The target is a GNAT family N-acetyltransferase from Alteromonadales: MKTISPSVATYNELRKKVGWGNTSPEQAKTALNNSLFHVIAISNEEVIGMARVIGDGAMFFYIQDLVVDPSFQRKGVGGMLMQKIESYLVKSALPGVTIGLLSAKGKENFYQRYGYNVRDGSLLGLGMCKFIE

The starting binder is a 120-residue nanobody, numbered sequentially rather than by an antibody scheme: QVQLVESGGGMVQPGGSLRLSCAASGFLSENTVMSWVRRAPGKGPEWVSTIIWSIGLISYADSVKGRFTISRDNAKNTLYLQMNSLKPEDTALYYCATYDVDDDDDREHWGQGTQVTVSS

Predicted complex (target, then binder):
Amino acid sequence: MKTISPSVATYNELRKKVGWGNTSPEQAKTALNNSLFHVIAISNEEVIGMARVIGDGAMFFYIQDLVVDPSFQRKGVGGMLMQKIESYLVKSALPGVTIGLLSAKGKENFYQRYGYNVRDGSLLGLGMCKFIE
Amino acid sequence: QVQLVESGGGMVQPGGSLRLSCAASGFLSENTVMSWVRRAPGKGPEWVSTIIWSIGLISYADSVKGRFTISRDNAKNTLYLQMNSLKPEDTALYYCATYDVDDDDDREHWGQGTQVTVSS
């Protein structure tokens, strides 16, 4: 495990492997450079997983791109990535901060184990997103 | 049901070494992840190290990286923590923990812990 950014090429390759959209090298470079925190999982000199935190570093943090190579899924790699993310957030997120994410379908329980709540519209409104095409 | 028993704790001077063991009994799948966690006096749990033996992936907390080594002997169903260059800050009750990964709601299992005291 290393707390460093993946390369642009590795970032795009992992996203492609899990069926997420590809981004231009320039947009990916900007996104990676503007992240607050990075973690990568390396097995036999190959990057097999990544995750990052974005935000303003003070009030709002967002967990993004938690991705595990399909060949290495269901082995605990996602949990190891999340452990490093949570260690960073414990040091960086003071009381009153909001930490957000949008879970992949069917992965809500994974994040709930770390204390993230599903917003169901009963107390707080639902999560919202817009895709720019 | 998994049962976990830690051993190998004790008193040691700063700079000393200890090797902790965690014997696991019961069912462990290839998807079972094993970790060391510690609780210092008056503090909550602090994650120390995790191993995924099947793919050779190991992670350490920054506070122990370079000093501690996690390993697993699957034939003996035993997790180890080799602790070198011990500091007073490493004084804690050390637990072995397991969880099954992924898409499930499996709960963490914990041993009763083994005490490590680093004092001059």

The site pairs a hydrophobic patch, including target Met1, Val77 and Met80, with a basic loop carrying target Arg74, Lys75 and Gly76. The binder's CDR2 covers the patch, while CDR3 meets the loop. In the binder's framework, Trp47 rests against target Gln83, Tyr60 makes a backbone hydrogen bond to target Lys84, and Asp62 forms salt bridges with target Lys84 and Lys91. All structures and outcomes here are computed, not measured.

## Round 1: Asp102Tyr/Asp103Tyr

In CDR3, Asp102 forms a salt bridge with target Arg74, while Asp103 has no lasting contact. With both replaced by tyrosine, the design is expected to be a much weaker binder. It cannot be placed reliably on the target. Losing the charge pair may matter, but the two mutations are not separated here.

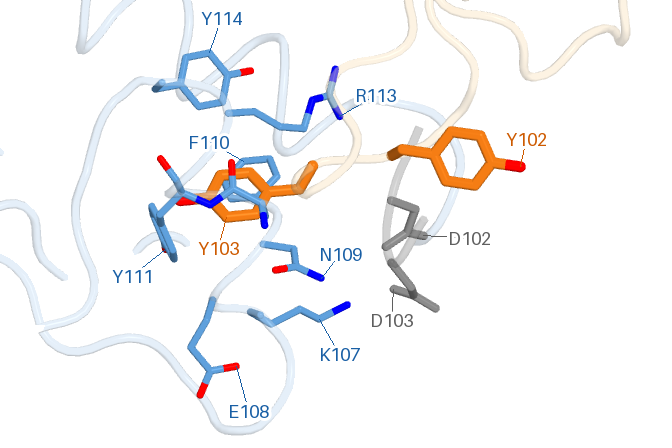
Asp102Tyr/Asp103Tyr is overlaid on the earlier pose, with old side chains gray, new ones orange and target residues, including Lys107, Phe110 and Arg113, blue. Each close-up shows one of several predicted models, with close polar atoms joined by dashes; the discussion ignores those that don't recur across predictions.

## Round 2: Ser54Gln/Asp102Lys

Ser54 in CDR2 grazes target Lys75, and Asp102 pairs with target Arg74. The calculation strongly disfavors this double mutation, so the starting design remains the running best. No dependable pose emerges. Lysine could repel the arginine, although the larger glutamine may also contribute.

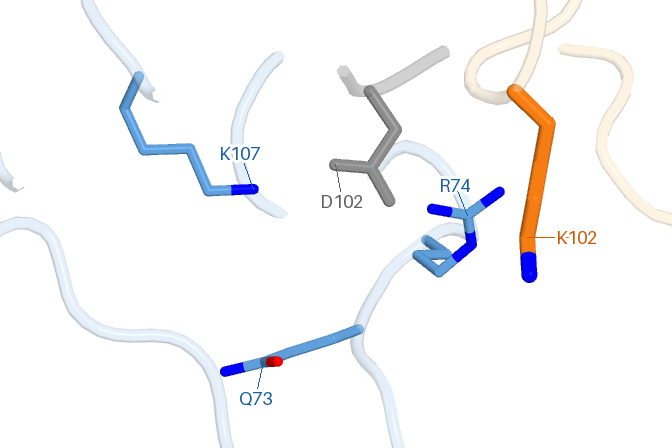
Asp102Lys is overlaid on the earlier pose beside target Gln73, Arg74 and Lys107.

## Round 3: Asp106Lys

Asp106 ends a run of aspartates in CDR3 and has no persistent target contact. Reversing its charge is favored by the calculation, and this design becomes the running best.

Lys106 also finds no steady partner. Elsewhere, binder Ile58 gains a backbone-to-backbone hydrogen bond with target Met1, while Thr50 loses its hydrogen bond to target Gln83 and Ser59 leaves target Met80. Local contacts do not explain the gain; lysine may ease repulsion within the acidic loop.

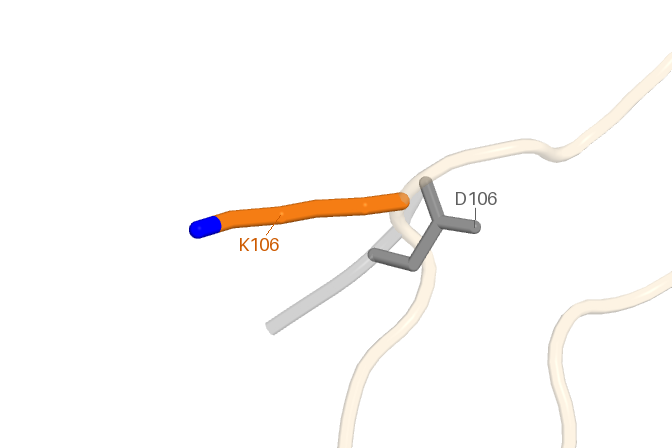
Asp106Lys is shown with no target residue near enough to draw.

## Round 4: Asp102Tyr

In the running best, binder Asp102 only brushes target Arg74. Tyrosine here, with no accompanying mutation, is expected to give a far weaker binder. The model offers no reliable pose, which suggests that a small acidic side chain suits this basic loop better than a neutral ring.

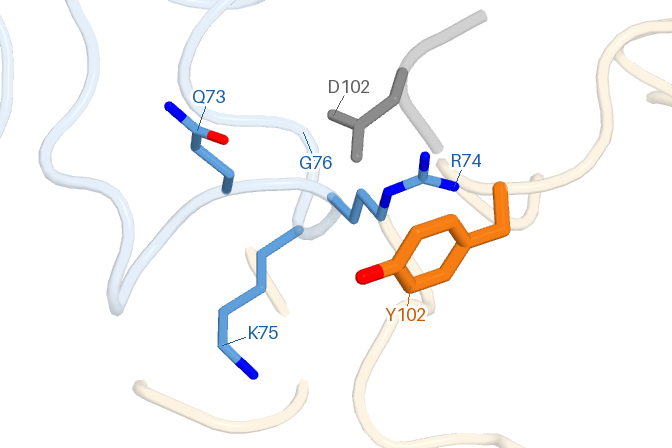
Asp102Tyr is superimposed on the earlier pose near target Gln73, Arg74, Lys75 and Gly76.

## Round 5: Ile55Asn

Ile55 in CDR2 lies against target Phe72 and Lys75 and makes a backbone hydrogen bond to target Ser43. Asparagine is heavily disfavored by the calculation. Its contacts are uncertain, but a polar amide is probably a poor substitute for hydrocarbon beside an aromatic ring.

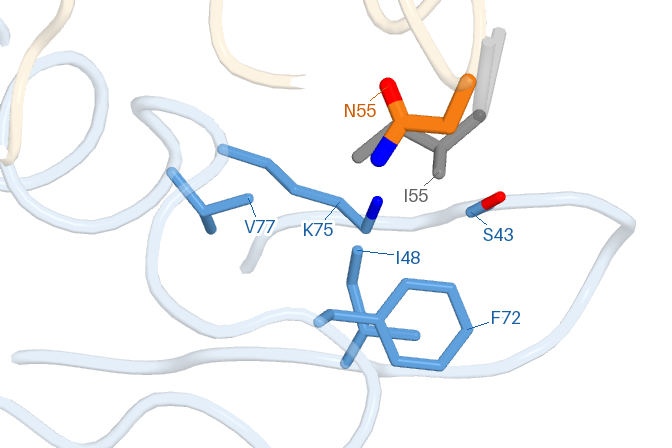
Ile55Asn is overlaid on the earlier pose among target Ser43, Ile48, Phe72, Lys75 and Val77.

## Round 6: Val33Leu/Gly56Pro

Val33 in CDR1 lightly contacts target Lys75 and Gly76, while Gly56 in CDR2 has no steady partner. The variant is expected to bind much more weakly. It has no trustworthy pose. Leucine might crowd the target loop, or proline might distort the CDR2 turn.

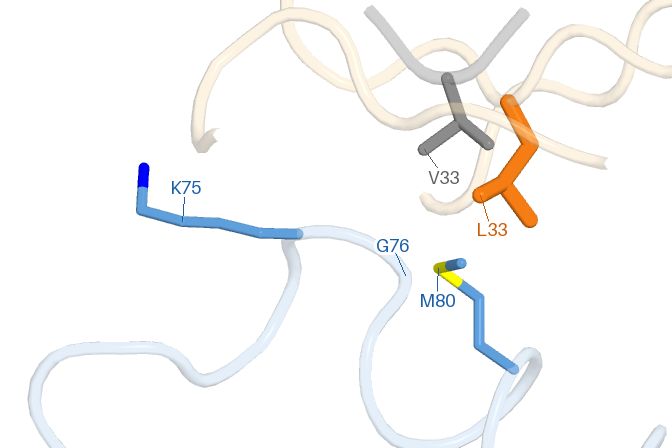
Val33Leu appears beside target Lys75, Gly76 and Met80.

## Round 7: Thr50Ala/Val101Pro

Thr50 in CDR2 rests on target Met80, and Val101 in CDR3 against target Arg74 and Lys75. The calculation favors the pair, and both mutations are carried forward.

Ala50 only skims target Met80, while Pro101 keeps valine's contacts and adds target Gly76. Proline restricts the backbone and may hold CDR3 in a suitable shape, though neither mutation can take the credit alone.

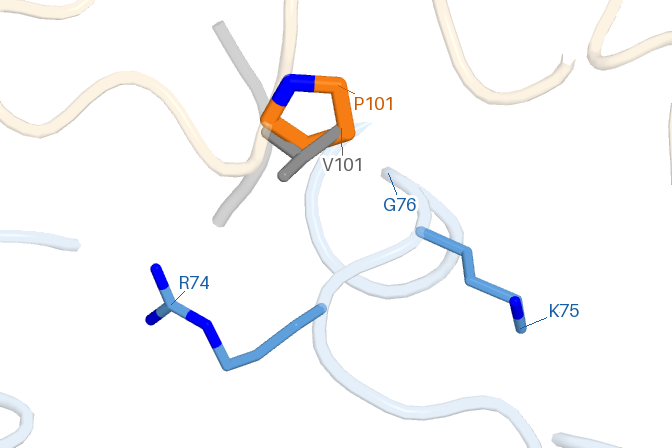
Val101Pro is shown with target Arg74, Lys75 and Gly76.

## Round 8: Ser59Leu/Asp102Pro

Ser59 in CDR2 touches target Met1, and Asp102 again has its salt bridge to target Arg74. Together, the replacements are strongly disfavored by the calculation.

Leu59 reaches target Met1, Met80, Gln83 and Lys84, while Pro102 touches target Arg74 without pairing with its charge. The lost salt bridge may outweigh the added packing, but leucine's own effect is unknown.

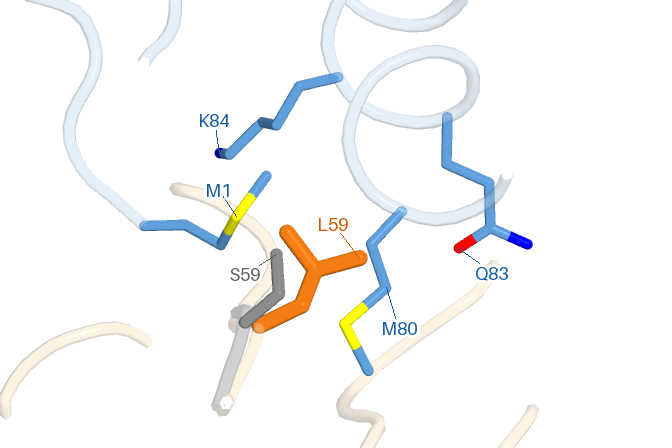
Ser59Leu is shown among target Met1, Met80, Gln83 and Lys84.

## Round 9: Leu57Met/Asp102Trp

Leu57 in CDR2 nestles among target Met1, Ala41, Val77 and Met80, while Asp102 pairs with target Arg74. Changing both is expected to produce a far weaker binder. No reliable pose results. Removing the acid is a plausible cause, and the more flexible methionine may add to the cost.

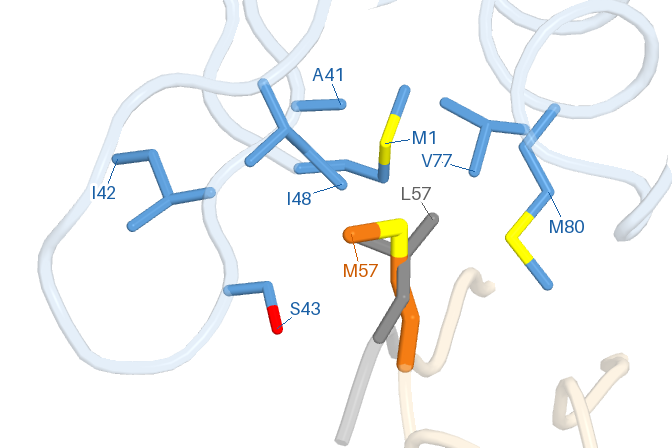
Leu57Met appears with target residues including Met1, Ala41, Val77 and Met80.

## Round 10: Leu57Trp

Binder Leu57, seated in the same hydrophobic patch, now changes alone. The calculation disfavors tryptophan by a wide margin. The variant's placement is uncertain, but the rigid double ring is probably too large for the space leucine fills.

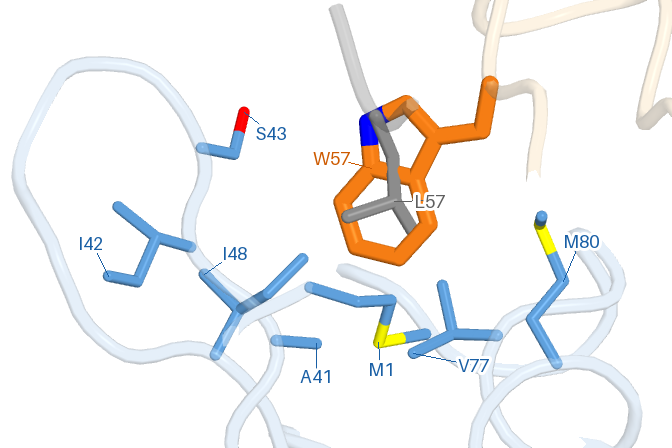
Leu57Trp is drawn with target residues including Met1, Ala41, Val77 and Met80.

## Round 11: Thr32Tyr

Thr32 in CDR1 makes no lasting contact with the target. The tyrosine variant is expected to be a stronger binder and becomes the running best.

Tyr32 has no steady contact either. Binder Asp102 gains a backbone hydrogen bond to target Arg74, while Ile52 loses its packing against target Val77, as does Pro101 against target Arg74. The benefit may be indirect, through the arrangement of neighboring loops.

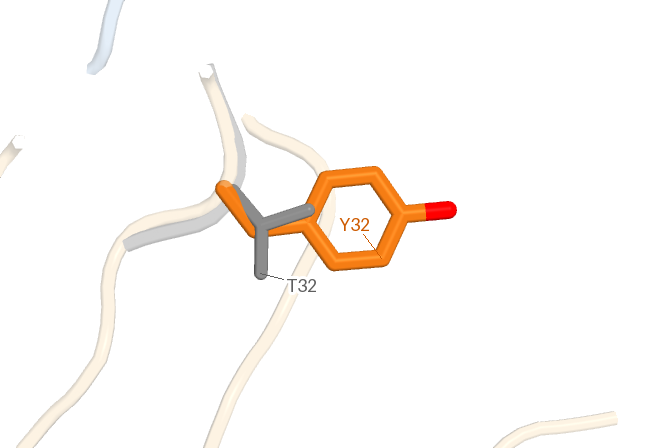
Thr32Tyr is shown with no target residue within drawing range.

## Round 12: Lys106Asp

Binder Lys106 now lies near the like charges of target Arg74 and Arg113. Restoring aspartate is disfavored by the calculation, so lysine stays. Asp106 finds no stable partner, although binder Pro101 gains contact with target Gly76. The result agrees with round 3, but the contacts do not account for it.

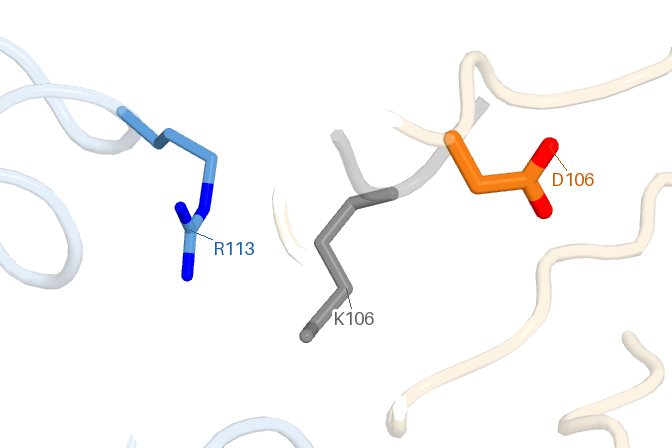
Lys106Asp is shown near target Arg113.

## Round 13: Leu57Tyr

Binder Leu57 still contacts target Met1, Ala41, Val77 and Met80. With tyrosine there, much weaker binding is expected.

Tyr57 hydrogen-bonds to the backbone of target Met1 and Ile42 and lies against both, plus target Ala41, Ser43 and Met80. Binder Ile52 and Ser59 also gain packing. However, Ile55 loses its hold on target Ser43 and Phe72, and Ile58 its backbone bond to target Met1. The ring seems to win its contacts by displacing its CDR2 neighbors.

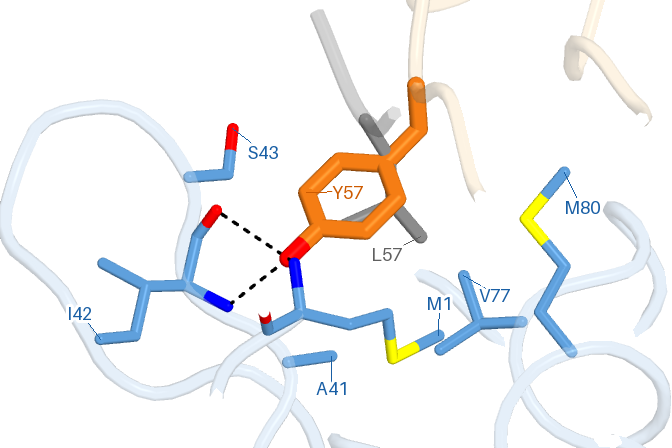
Leu57Tyr appears among target Met1, Ala41, Ile42, Ser43, Val77 and Met80.

## Round 14: Leu57Asp

This mutation puts an acid where binder Leu57 meets the hydrophobic patch. It is strongly disfavored by the calculation. No dependable pose is found, probably because burying a charge among nonpolar side chains strips away its water without supplying a partner.

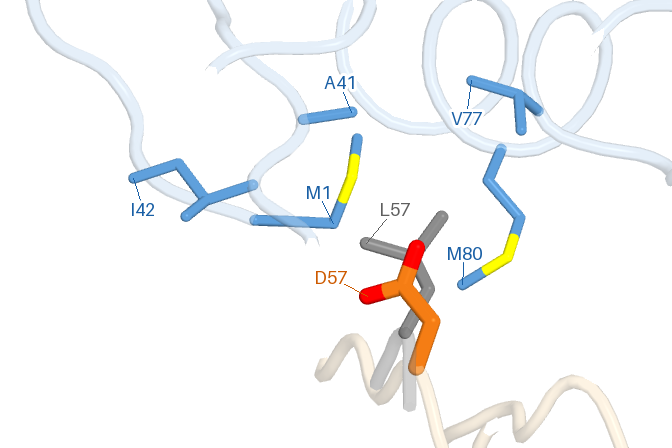
Leu57Asp is overlaid on the earlier pose beside target Met1, Ala41, Ile42, Val77 and Met80.

## Round 15: Lys106Glu

Binder Lys106, close to target Arg74 and Arg113, becomes the longer of the two acids. This design is expected to be a weaker binder. Glu106 does form a salt bridge with target Arg113, so direct contacts fail to explain the loss. Since both acids trail lysine, the charge balance within CDR3 may matter more.

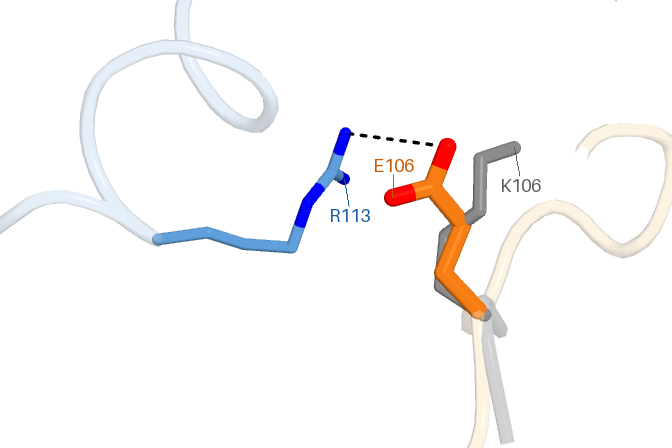
Lys106Glu is drawn beside target Arg113.

## Round 16: Val33Ser/Ile55Leu

Binder Val33 grazes target Lys75 and Gly76, while Ile55 touches target Phe72 and makes a backbone hydrogen bond to target Ser43. The calculation heavily disfavors the combination.

Leu55 keeps both contacts, and Ser33 forms a backbone-to-backbone hydrogen bond with target Lys75, but the pose shifts. Binder Ala50, Ile52 and Tyr99 gain packing, while Pro101 leaves target Lys75 and Asp102 loses both its bonds to target Arg74. That loosening of CDR3 is a likely cause, and either mutation could be responsible.

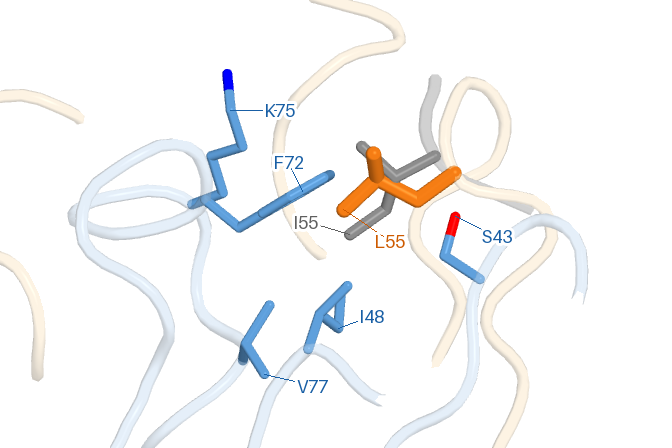
Ile55Leu is shown among target Ser43, Ile48, Phe72, Lys75 and Val77.

## Round 17: Ser59Arg/Asp104Gly

Binder Ser59 touches target Met1, and Asp104 in CDR3 forms a salt bridge with target Arg74. The double mutant is expected to be a far weaker binder. It cannot be positioned with confidence. Glycine removes a charge pair, and arginine may be unwelcome near target Lys84.

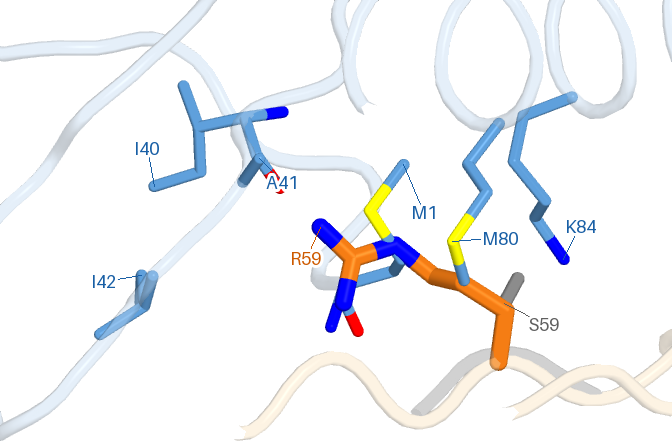
Ser59Arg is superimposed on the earlier pose near target residues including Met1, Met80 and Lys84.

## The final design

The best design carries Thr32Tyr/Thr50Ala/Val101Pro/Asp106Lys, has a confidently modelled interface and is expected to be a much stronger binder than the start: QVQLVESGGGMVQPGGSLRLSCAASGFLSENYVMSWVRRAPGKGPEWVSAIIWSIGLISYADSVKGRFTISRDNAKNTLYLQMNSLKPEDTALYYCATYDPDDDDKREHWGQGTQVTVSS

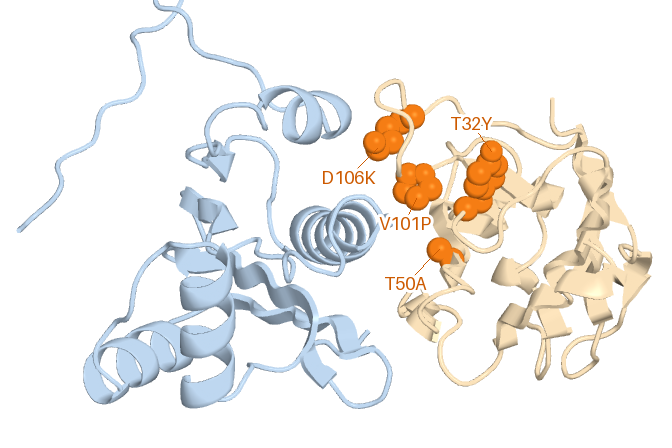
The final complex shows the target in pale blue and the binder in pale orange, with side chains that differ from the start as orange spheres.

The predictions favor aliphatic side chains in CDR2: Leu57 against target Met1, Ala41, Val77 and Met80, and Ile55 against target Phe72. Binder Ile52 adds packing, and Ile55 and Ile58 supply backbone hydrogen bonds. Around this core, the favored designs meet positive charge with acids, placing Asp102 and Asp104 at target Arg74. Framework Trp47, Tyr60 and Asp62 engage the target's helical Gln83, Lys84 and Lys91, though no mutation tests them.

The calculation also prefers Tyr32, Ala50 together with Pro101, and lysine over an acid at binder position 106, although Tyr32 and Lys106 make no evident attractive contact. It argues against aromatic or acidic residues at 57, a polar amide at 55 and replacing Asp102. Extra contacts are not favored when they come at the expense of the CDR2 backbone bonds or the pairing with target Arg74.